The target is the peptidase A2 domain-containing protein from Amphibalanus amphitrite.

Target sequence: MFTDRGRRPPLMVPVALDGQKVEMELDTGATLSVCSDAGFRQLWPCGGPKLEPCSVKLKTYSGEQLPVMGQAAVNVQYGGQAQRLPLIVVEGGGPWLFGRNWLGHIRLDWPSIC

Starting nanobody, numbered sequentially along the chain: QVQLVESGGGSVQAGGSLRLSCAASGSTDLINMMGWYRQAPGKQRELVAAIILYELIYYADFVKGRFTISRDNAKNTVYLQMNSLKPEDTAVYYCKAKTPSKYNRLISYNYWGQGTQVTVSS

In silico complex, binder last:
Amino acid sequence: MFTDRGRRPPLMVPVALDGQKVEMELDTGATLSVCSDAGFRQLWPCGGPKLEPCSVKLKTYSGEQLPVMGQAAVNVQYGGQAQRLPLIVVEGGGPWLFGRNWLGHIRLDWPSIC
Amino acid sequence: QVQLVESGGGSVQAGGSLRLSCAASGSTDLINMMGWYRQAPGKQRELVAAIILYELIYYADFVKGRFTISRDNAKNTVYLQMNSLKPEDTAVYYCKAKTPSKYNRLISYNYWGQGTQVTVSS
């Protein structure tokens, strides 16, 4: 949670990333979409999308820096939609966050989510 | 542990207006979605409008600008202002709230109101 309005109880969005199913937290307080390196390895145990260097700075809800490991371009599939979108990978075991940068490209099926 | 109490239903002539209210009580700080569904006889319950994460608003296509959902966070109450009502809007309207489990964010609990009848006459 990165703003006062980022303190939201999670609402889960099922997506496929490069063909692998994952439940992501919808987080309208997050500018970018993020996963942990632990989550990355669990989703792709035999190796995942190529991780490129990334200079983005991220903070937790408490204002502490999140160590960014890199950025990957992933094919995000949802409800017949497919978009190649950036995913930030951070150290730790945090959740999968569906942020605002993906909301501009993926139209969510609110009847299904709600 | 969320309880929802609906009010504002009734009968109205086509072209008229009604305002539905849904007051939430209990563990309301965990609510991540509140919305209105409707169910006409012989049809499946369908989402009408929702407020998601306190800021995103969804309306079903059939609303076509006639209904407005709003929320009073201080009172944990959502409203559905229904204008230009048509006989096709006749249904039982239900308030819904969703909360995640605090122990497993993949589990979500749904809470429903008792429903309030809306009848629109020609």

All structures and binding effects described here come from computational prediction, not from laboratory measurement.

Step 1 makes two mutations in the binder's CDR2, Ile52Thr and Tyr54Gly, and engagement with the target likely fades. Ile52 rests against the target's Trp110 and Cys114, whereas the smaller, polar threonine touches Trp110 and Leu11. Tyr54 only grazes the target, and the glycine makes a backbone hydrogen bond to target Thr28. The binder repositions, losing hydrogen bonds from its Tyr37 to Cys114 and from its Leu53 to Arg8. Neither mutation can be blamed alone, and the starting design remains the reference.

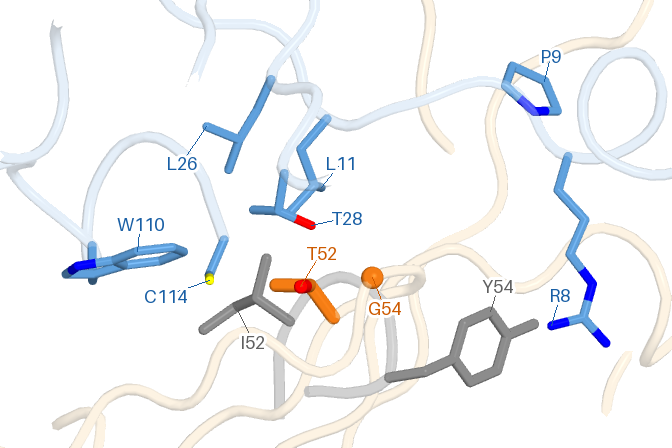
Ile52Thr and Tyr54Gly near target Leu11, Thr28, Trp110 and Cys114, with old side chains in gray, new ones in orange and target residues in blue. Here and below, any dashes link polar atoms that lie close in one sampled model; the text counts only contacts that most of the models share.

Step 2 is Leu53Val, also in CDR2, and predicted affinity is diminished versus the reference. Leucine lies against the target's Arg8, Leu11 and Leu26, and its backbone hydrogen-bonds to Arg8. Valine trades all of these for a backbone hydrogen bond to Thr28 as the binder settles differently. Being one carbon shorter, it probably cannot reach the two target leucines.

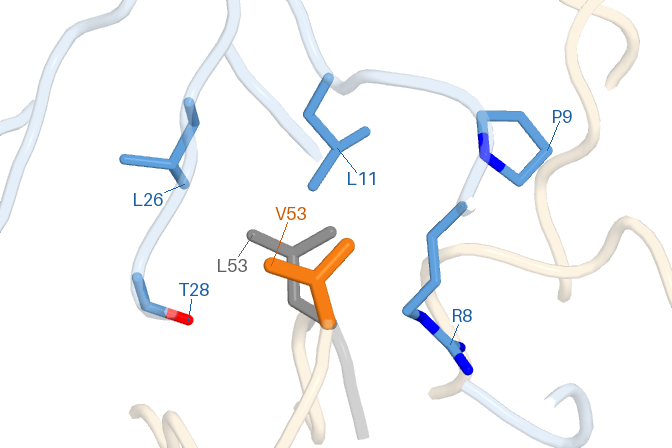
Leu53Val with target Arg8, Pro9, Leu11, Leu26 and Thr28.

Step 3 tries Leu53Thr, and as a result modelled affinity decreases. Threonine hydrogen-bonds to target Thr28 but, like valine, gives up Arg8, Leu11 and Leu26. New contacts elsewhere with the target's Phe2 and Leu11 do not compensate. Two short side chains, one nonpolar and one polar, give the same pattern, which suggests that hydrophobic reach matters here.

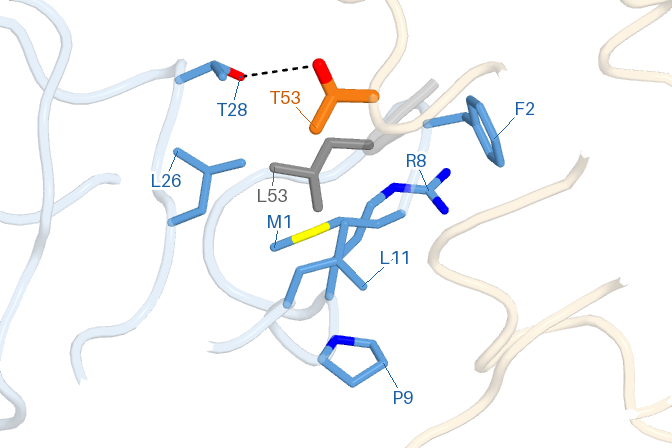
Leu53Thr with target Phe2, Arg8, Leu11, Leu26 and Thr28.

Step 4 pairs Asp29Ser in CDR1 with Ser101Asp in CDR3, and the interface is plausibly more stable. Position 29 just brushes target Pro9 before and after, and position 101 has no consistent partner in either form. Elsewhere, the binder's Glu55 gains packing against target Thr28. These contacts do little to explain the gain, and the credit cannot be divided. Both mutations are carried forward in the new reference.

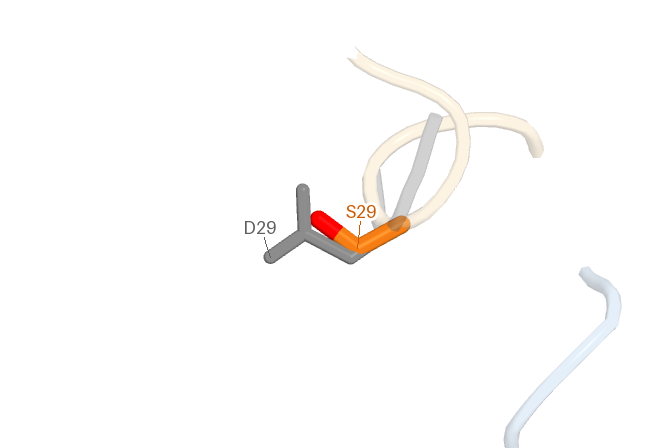
Asp29Ser, with no target residue near enough to be drawn.

Step 5 combines Ile31Glu in CDR1 with Arg105Thr in CDR3, which is likely to be strongly detrimental to binding. Ile31 lightly touches target Pro9, while the glutamate finds no lasting contact. Arg105 lies against the target's Pro10 and Met12 and forms a salt bridge with Glu25, though it also sits near the like-charged Arg7. Threonine retains only a faint touch on Pro10. The binder moves, and both its Asn32 hydrogen bond to Pro10 and its Glu55 salt bridge to Arg8 break. Either mutation could be responsible.

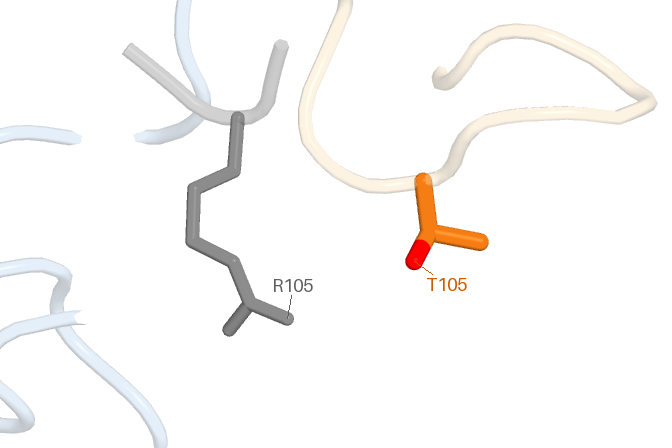
Arg105Thr, with the old binder laid onto the new pose and no target residue close enough to draw.

Step 6 changes that arginine alone, with Arg105Trp, and engagement with the target likely weakens. Tryptophan touches the target's Pro10 and Glu25, but the salt bridge and the Met12 contact are gone. The binder's Pro100 also loses Pro10, while its Tyr54 picks up target Thr3. The bulky ring may fit this surface too poorly to profit from removing the charge near Arg7.

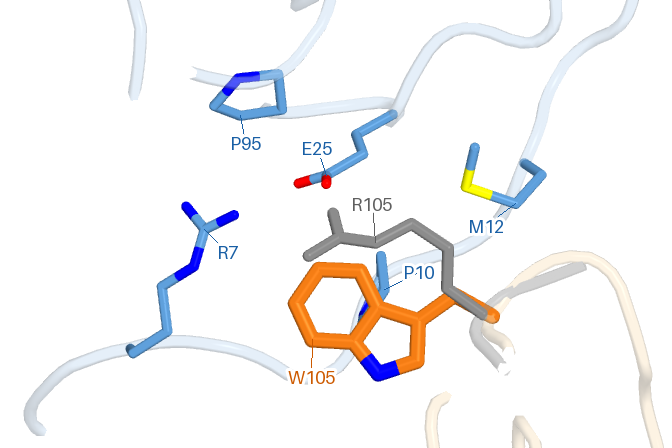
Arg105Trp with target Arg7, Pro10, Met12, Glu25 and Pro95.

Step 7 is Leu56Phe in CDR2, and computed affinity falls below that of the reference. Leucine sits against the target's Thr28 and Trp110. Phenylalanine keeps both and adds Leu103, so the contacts do not explain the decline. A rigid ring may be harder to accommodate here, and touching more residues need not mean fitting better.

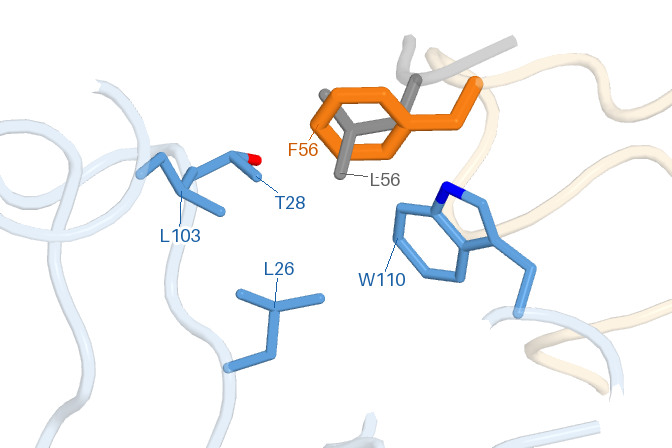
Leu56Phe with target Leu26, Thr28, Leu103 and Trp110.

Step 8 introduces Arg105Pro, and as a result predicted affinity increases. Proline keeps the arginine's contacts with target Pro10 and Met12, shedding both the salt bridge to Glu25 and the unfavorable closeness to Arg7. The salt bridge is thus dispensable in the model. Threonine and tryptophan also remove the charge, but both lose Met12, so proline's advantage may lie in removing it while preserving the nonpolar fit. Its ring may also stiffen CDR3. This variant becomes the reference.

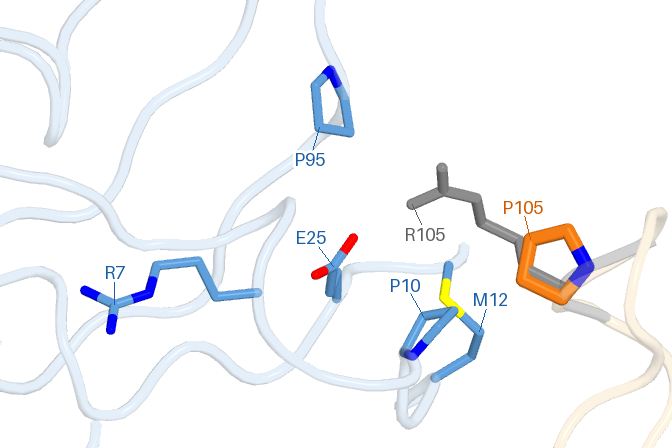
Arg105Pro with target Arg7, Pro10, Met12, Glu25 and Pro95.

Step 9 makes Leu30Val in CDR1, and the interface is plausibly much less stable. Valine presses against target Pro9, which leucine only skims, and the binder's Ile52 and Lys98 gain contact with Leu11. However, binder Asn32 loses its hydrogen bond to the Pro10 backbone, and binder Pro105 loses Met12. Branching close to the backbone may reshape CDR1 enough to pull these residues out of register.

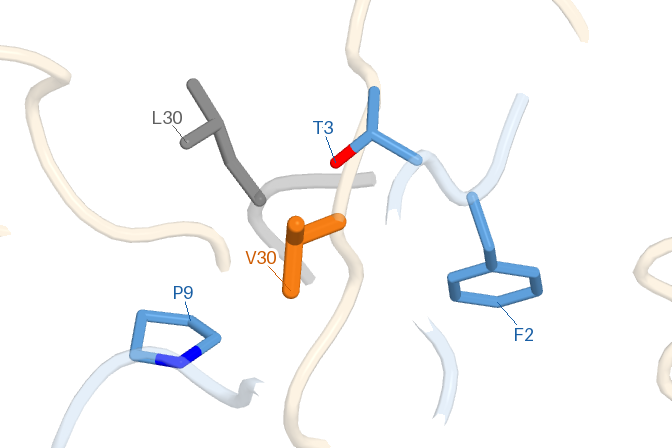
Leu30Val with target Phe2, Thr3 and Pro9.

Step 10 is Leu53Tyr, which is likely detrimental to binding relative to the reference. In the current reference, Leu53 touches the target's Leu11 and Leu26. Tyrosine keeps both, adds Arg8, and hydrogen-bonds to the backbone of Pro9 and Leu11. The contacts alone do not account for the result. Taken with valine and threonine, it suggests that the site suits leucine's size and shape, and that reach is not enough.

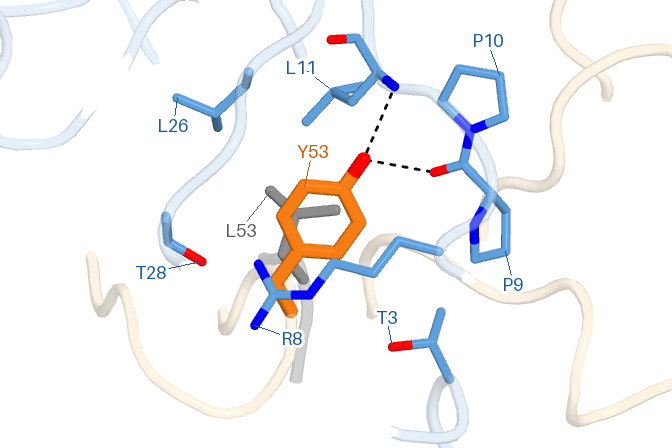
Leu53Tyr with target Arg8, Pro9, Leu11 and Leu26.

Step 11 joins Ile31Leu in CDR1 to Ile52Thr in CDR2, and engagement with the target likely fades sharply. The variant cannot be placed reliably on the target, so it offers no new contacts to interpret. In the reference, Ile31 is at the fringe of target Pro9, while Ile52 supplies a nonpolar surface for Trp110 and Cys114. Both variants carrying Ile52Thr fare worse, which casts suspicion on it, but neither isolates it.

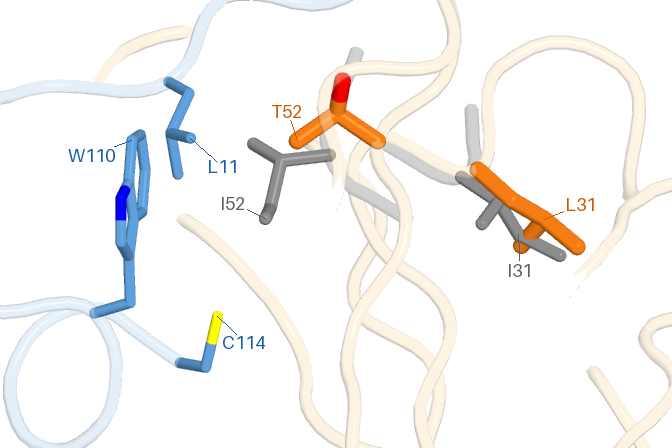
Ile52Thr and Ile31Leu laid onto the earlier design's pose, with target Leu11, Trp110 and Cys114.

Step 12 brings together Leu56Met in CDR2 and Leu106Gln in CDR3, and predicted affinity is lower than the reference's. Methionine preserves the contacts with target Thr28 and Trp110 and extends to Leu26. Leu106 touches the target's Met12 and Glu23, but the polar glutamine keeps only Glu23. Losing hydrophobic contact with Met12 is a reasonable explanation, although position 56 may contribute, since phenylalanine there also adds a contact without benefit.

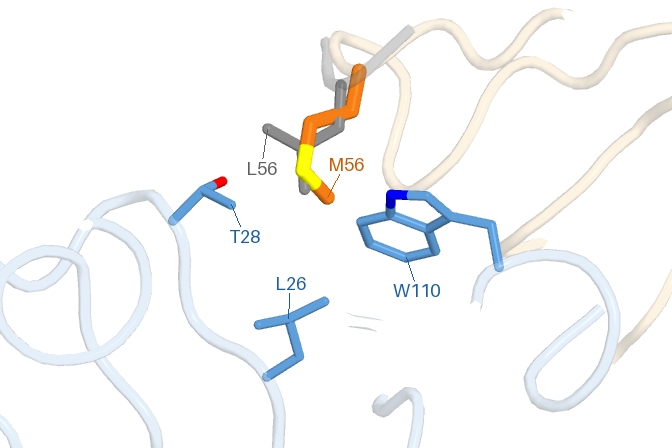
Leu56Met with target Leu26, Thr28 and Trp110.

Step 13 makes Asn32Ser in CDR1 and Tyr58Arg in CDR2, and as a result expected affinity drops steeply. No dependable binding arrangement emerges. In the reference, Asn32 nestles against the target's Pro9 and Leu11 and hydrogen-bonds to the backbone of Pro10, which a shorter serine might not reach. Tyr58 lies against target Trp110 and Pro111, where arginine would put a charge in place of a ring. Two separate parts of the interface change at once, so this step cannot tell their effects apart.

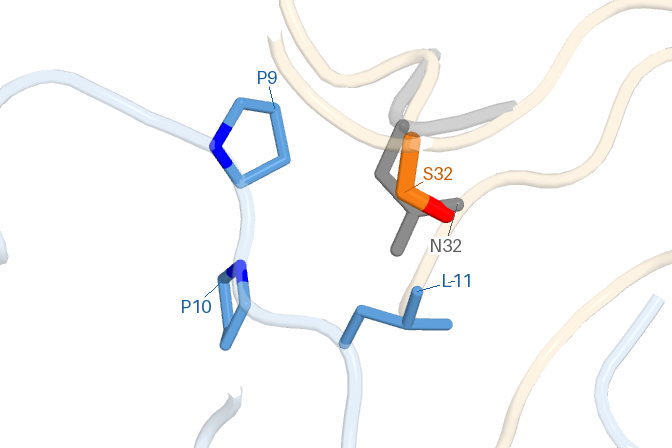
Asn32Ser laid onto the earlier design's pose, with target Pro9, Pro10 and Leu11.

Step 14 is Met33Trp in CDR1, after which the interface is plausibly far less stable. Methionine contacts Cys114, the last residue of the target chain shown, and with tryptophan the model finds no convincing complex. The binder's Tyr37, Ile52, Lys96 and Lys98 also gather around Cys114. There is probably room among them for a slender, flexible side chain but not for a double ring.

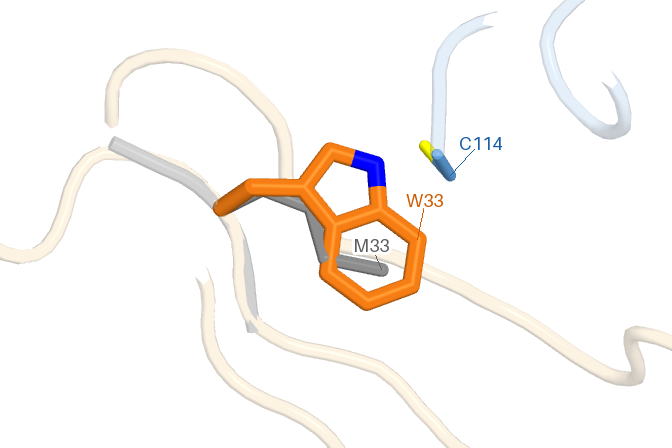
Met33Trp laid onto the earlier design's pose, with target Cys114.

Step 15 pairs Asn32Tyr in CDR1 with Leu53Phe in CDR2, a combination likely to be very harmful to binding. The placement of the variant is too uncertain to assign contacts. In the reference both residues touch target Leu11, with Asn32 also engaging Pro9 and Pro10, and Leu53 engaging Leu26. Two aromatic rings could crowd this shared surface, and tyrosine lacks asparagine's side-chain amide, but their separate costs are unknown.

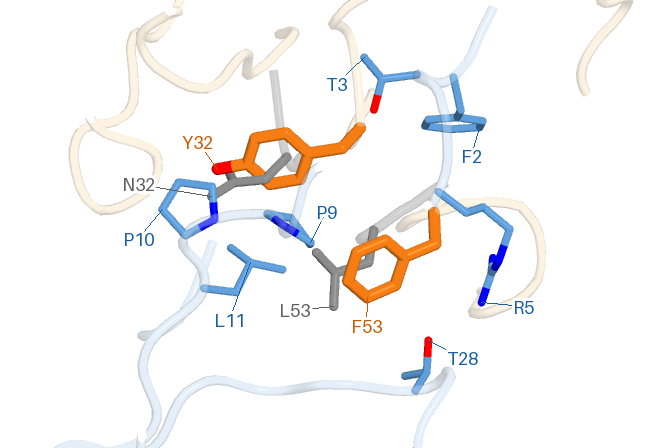
Leu53Phe and Asn32Tyr with target Pro9, Pro10, Leu11 and Thr28.

Step 16 tests Tyr58Arg by itself, and engagement with the target likely falls a long way. Again the model gives no trustworthy placement. Tyrosine's flat ring is a natural partner for the target's Trp110 and Pro111, and a flexible, charged arginine apparently cannot stand in for it. This mutation is enough to account for the outcome of step 13, which leaves the effect of Asn32Ser unresolved.

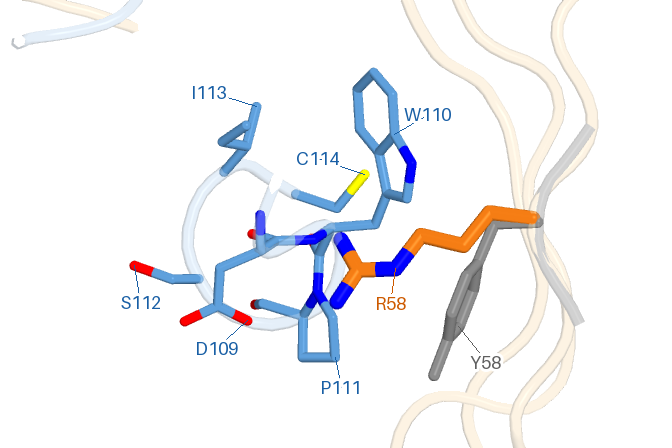
Tyr58Arg laid onto the earlier design's pose, with the target stretch from Asp109 to Cys114.

Step 17 combines Glu55Val in CDR2 with Leu106Pro in CDR3, and computed affinity is greatly diminished. Glu55 forms a salt bridge with target Arg8 and a hydrogen bond with Thr28. Valine still touches Thr28 but can make neither polar interaction. Proline at 106 loses the target's Glu23 and hardly reaches Met12, and the neighboring binder Pro105 loses Met12 as well. Either the lost polar bonds or the uncovered methionine could explain the decline.

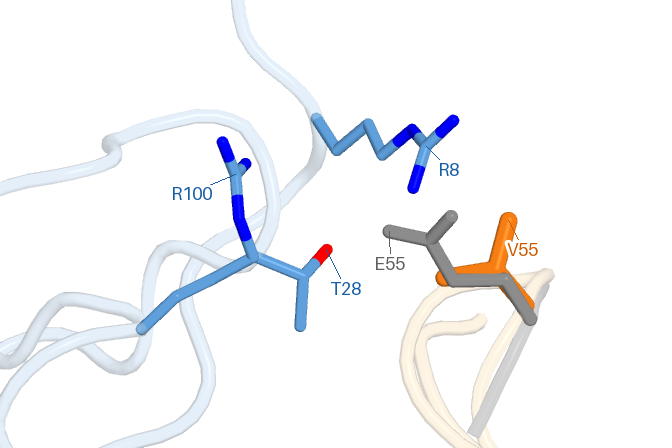
Glu55Val with target Arg8, Thr28 and Arg100.

Step 18 is Tyr54Phe in CDR2, and predicted affinity holds about level. Tyrosine makes only glancing contact with target Pro9. Phenylalanine settles against Arg8 and Pro9, and binder Leu53 regains its backbone hydrogen bond to Arg8. The hydroxyl appears unnecessary, but the added contacts bring no clear advantage, so the mutation is not carried forward.

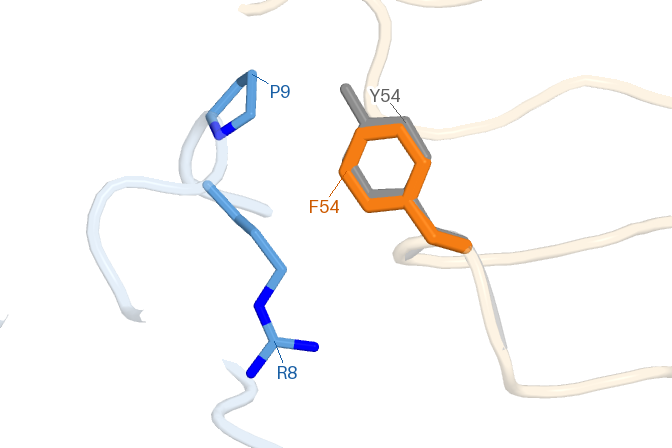
Tyr54Phe with target Arg8 and Pro9.

The best design overall is the reference from step 8, carrying Asp29Ser, Ser101Asp and Arg105Pro. It is predicted to bind much better than the starting nanobody, and its interface is modelled with confidence.

Final sequence: QVQLVESGGGSVQAGGSLRLSCAASGSTSLINMMGWYRQAPGKQRELVAAIILYELIYYADFVKGRFTISRDNAKNTVYLQMNSLKPEDTAVYYCKAKTPDKYNPLISYNYWGQGTQVTVSS

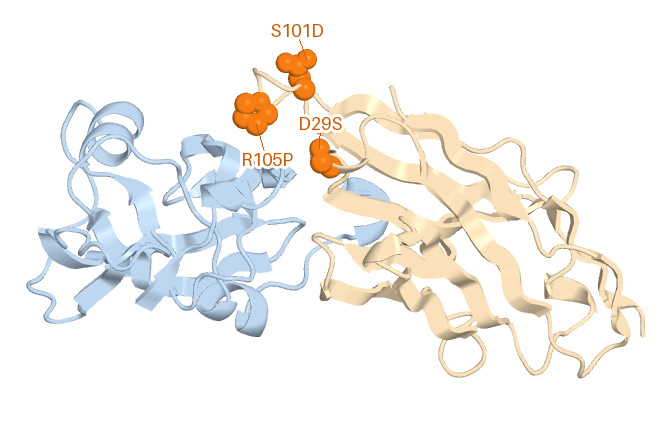
The whole final complex, with the target in pale blue, the binder in pale orange and side chains that differ from the start as orange spheres.

The predictions favor a binder that holds two regions of this target at once. Around the target's Trp110, Pro111 and Cys114, they favor an aromatic ring at binder position 58, a slim methionine at 33, and aliphatic side chains at 52 and 56. The binder's Tyr37 and Lys96 hydrogen-bond to the Cys114 backbone, and its Leu47 and Lys98 add packing, although these four are untested.

Along the target's Arg8 to Met12 and the nearby Leu26 and Thr28, the predictions favor leucine at binder position 53 and a compact, uncharged proline at 105. They also support keeping Asn32 for its bond to the Pro10 backbone, an acidic residue at 55 for Arg8 and Thr28, and leucine at 106 for Met12, though these three are changed only in pairs. Position 54 accepts tyrosine or phenylalanine, and Ser29 with Asp101 is favored as a pair for reasons that remain unclear.

The changes to avoid, according to the model, are bulky rings at 33, 53, 56 and 105, short side chains at 53, arginine at 58 and valine at 30. Extra contacts alone do not improve the predictions, which favor close-fitting side chains that keep the target's Pro10 backbone bonded and its Met12 covered.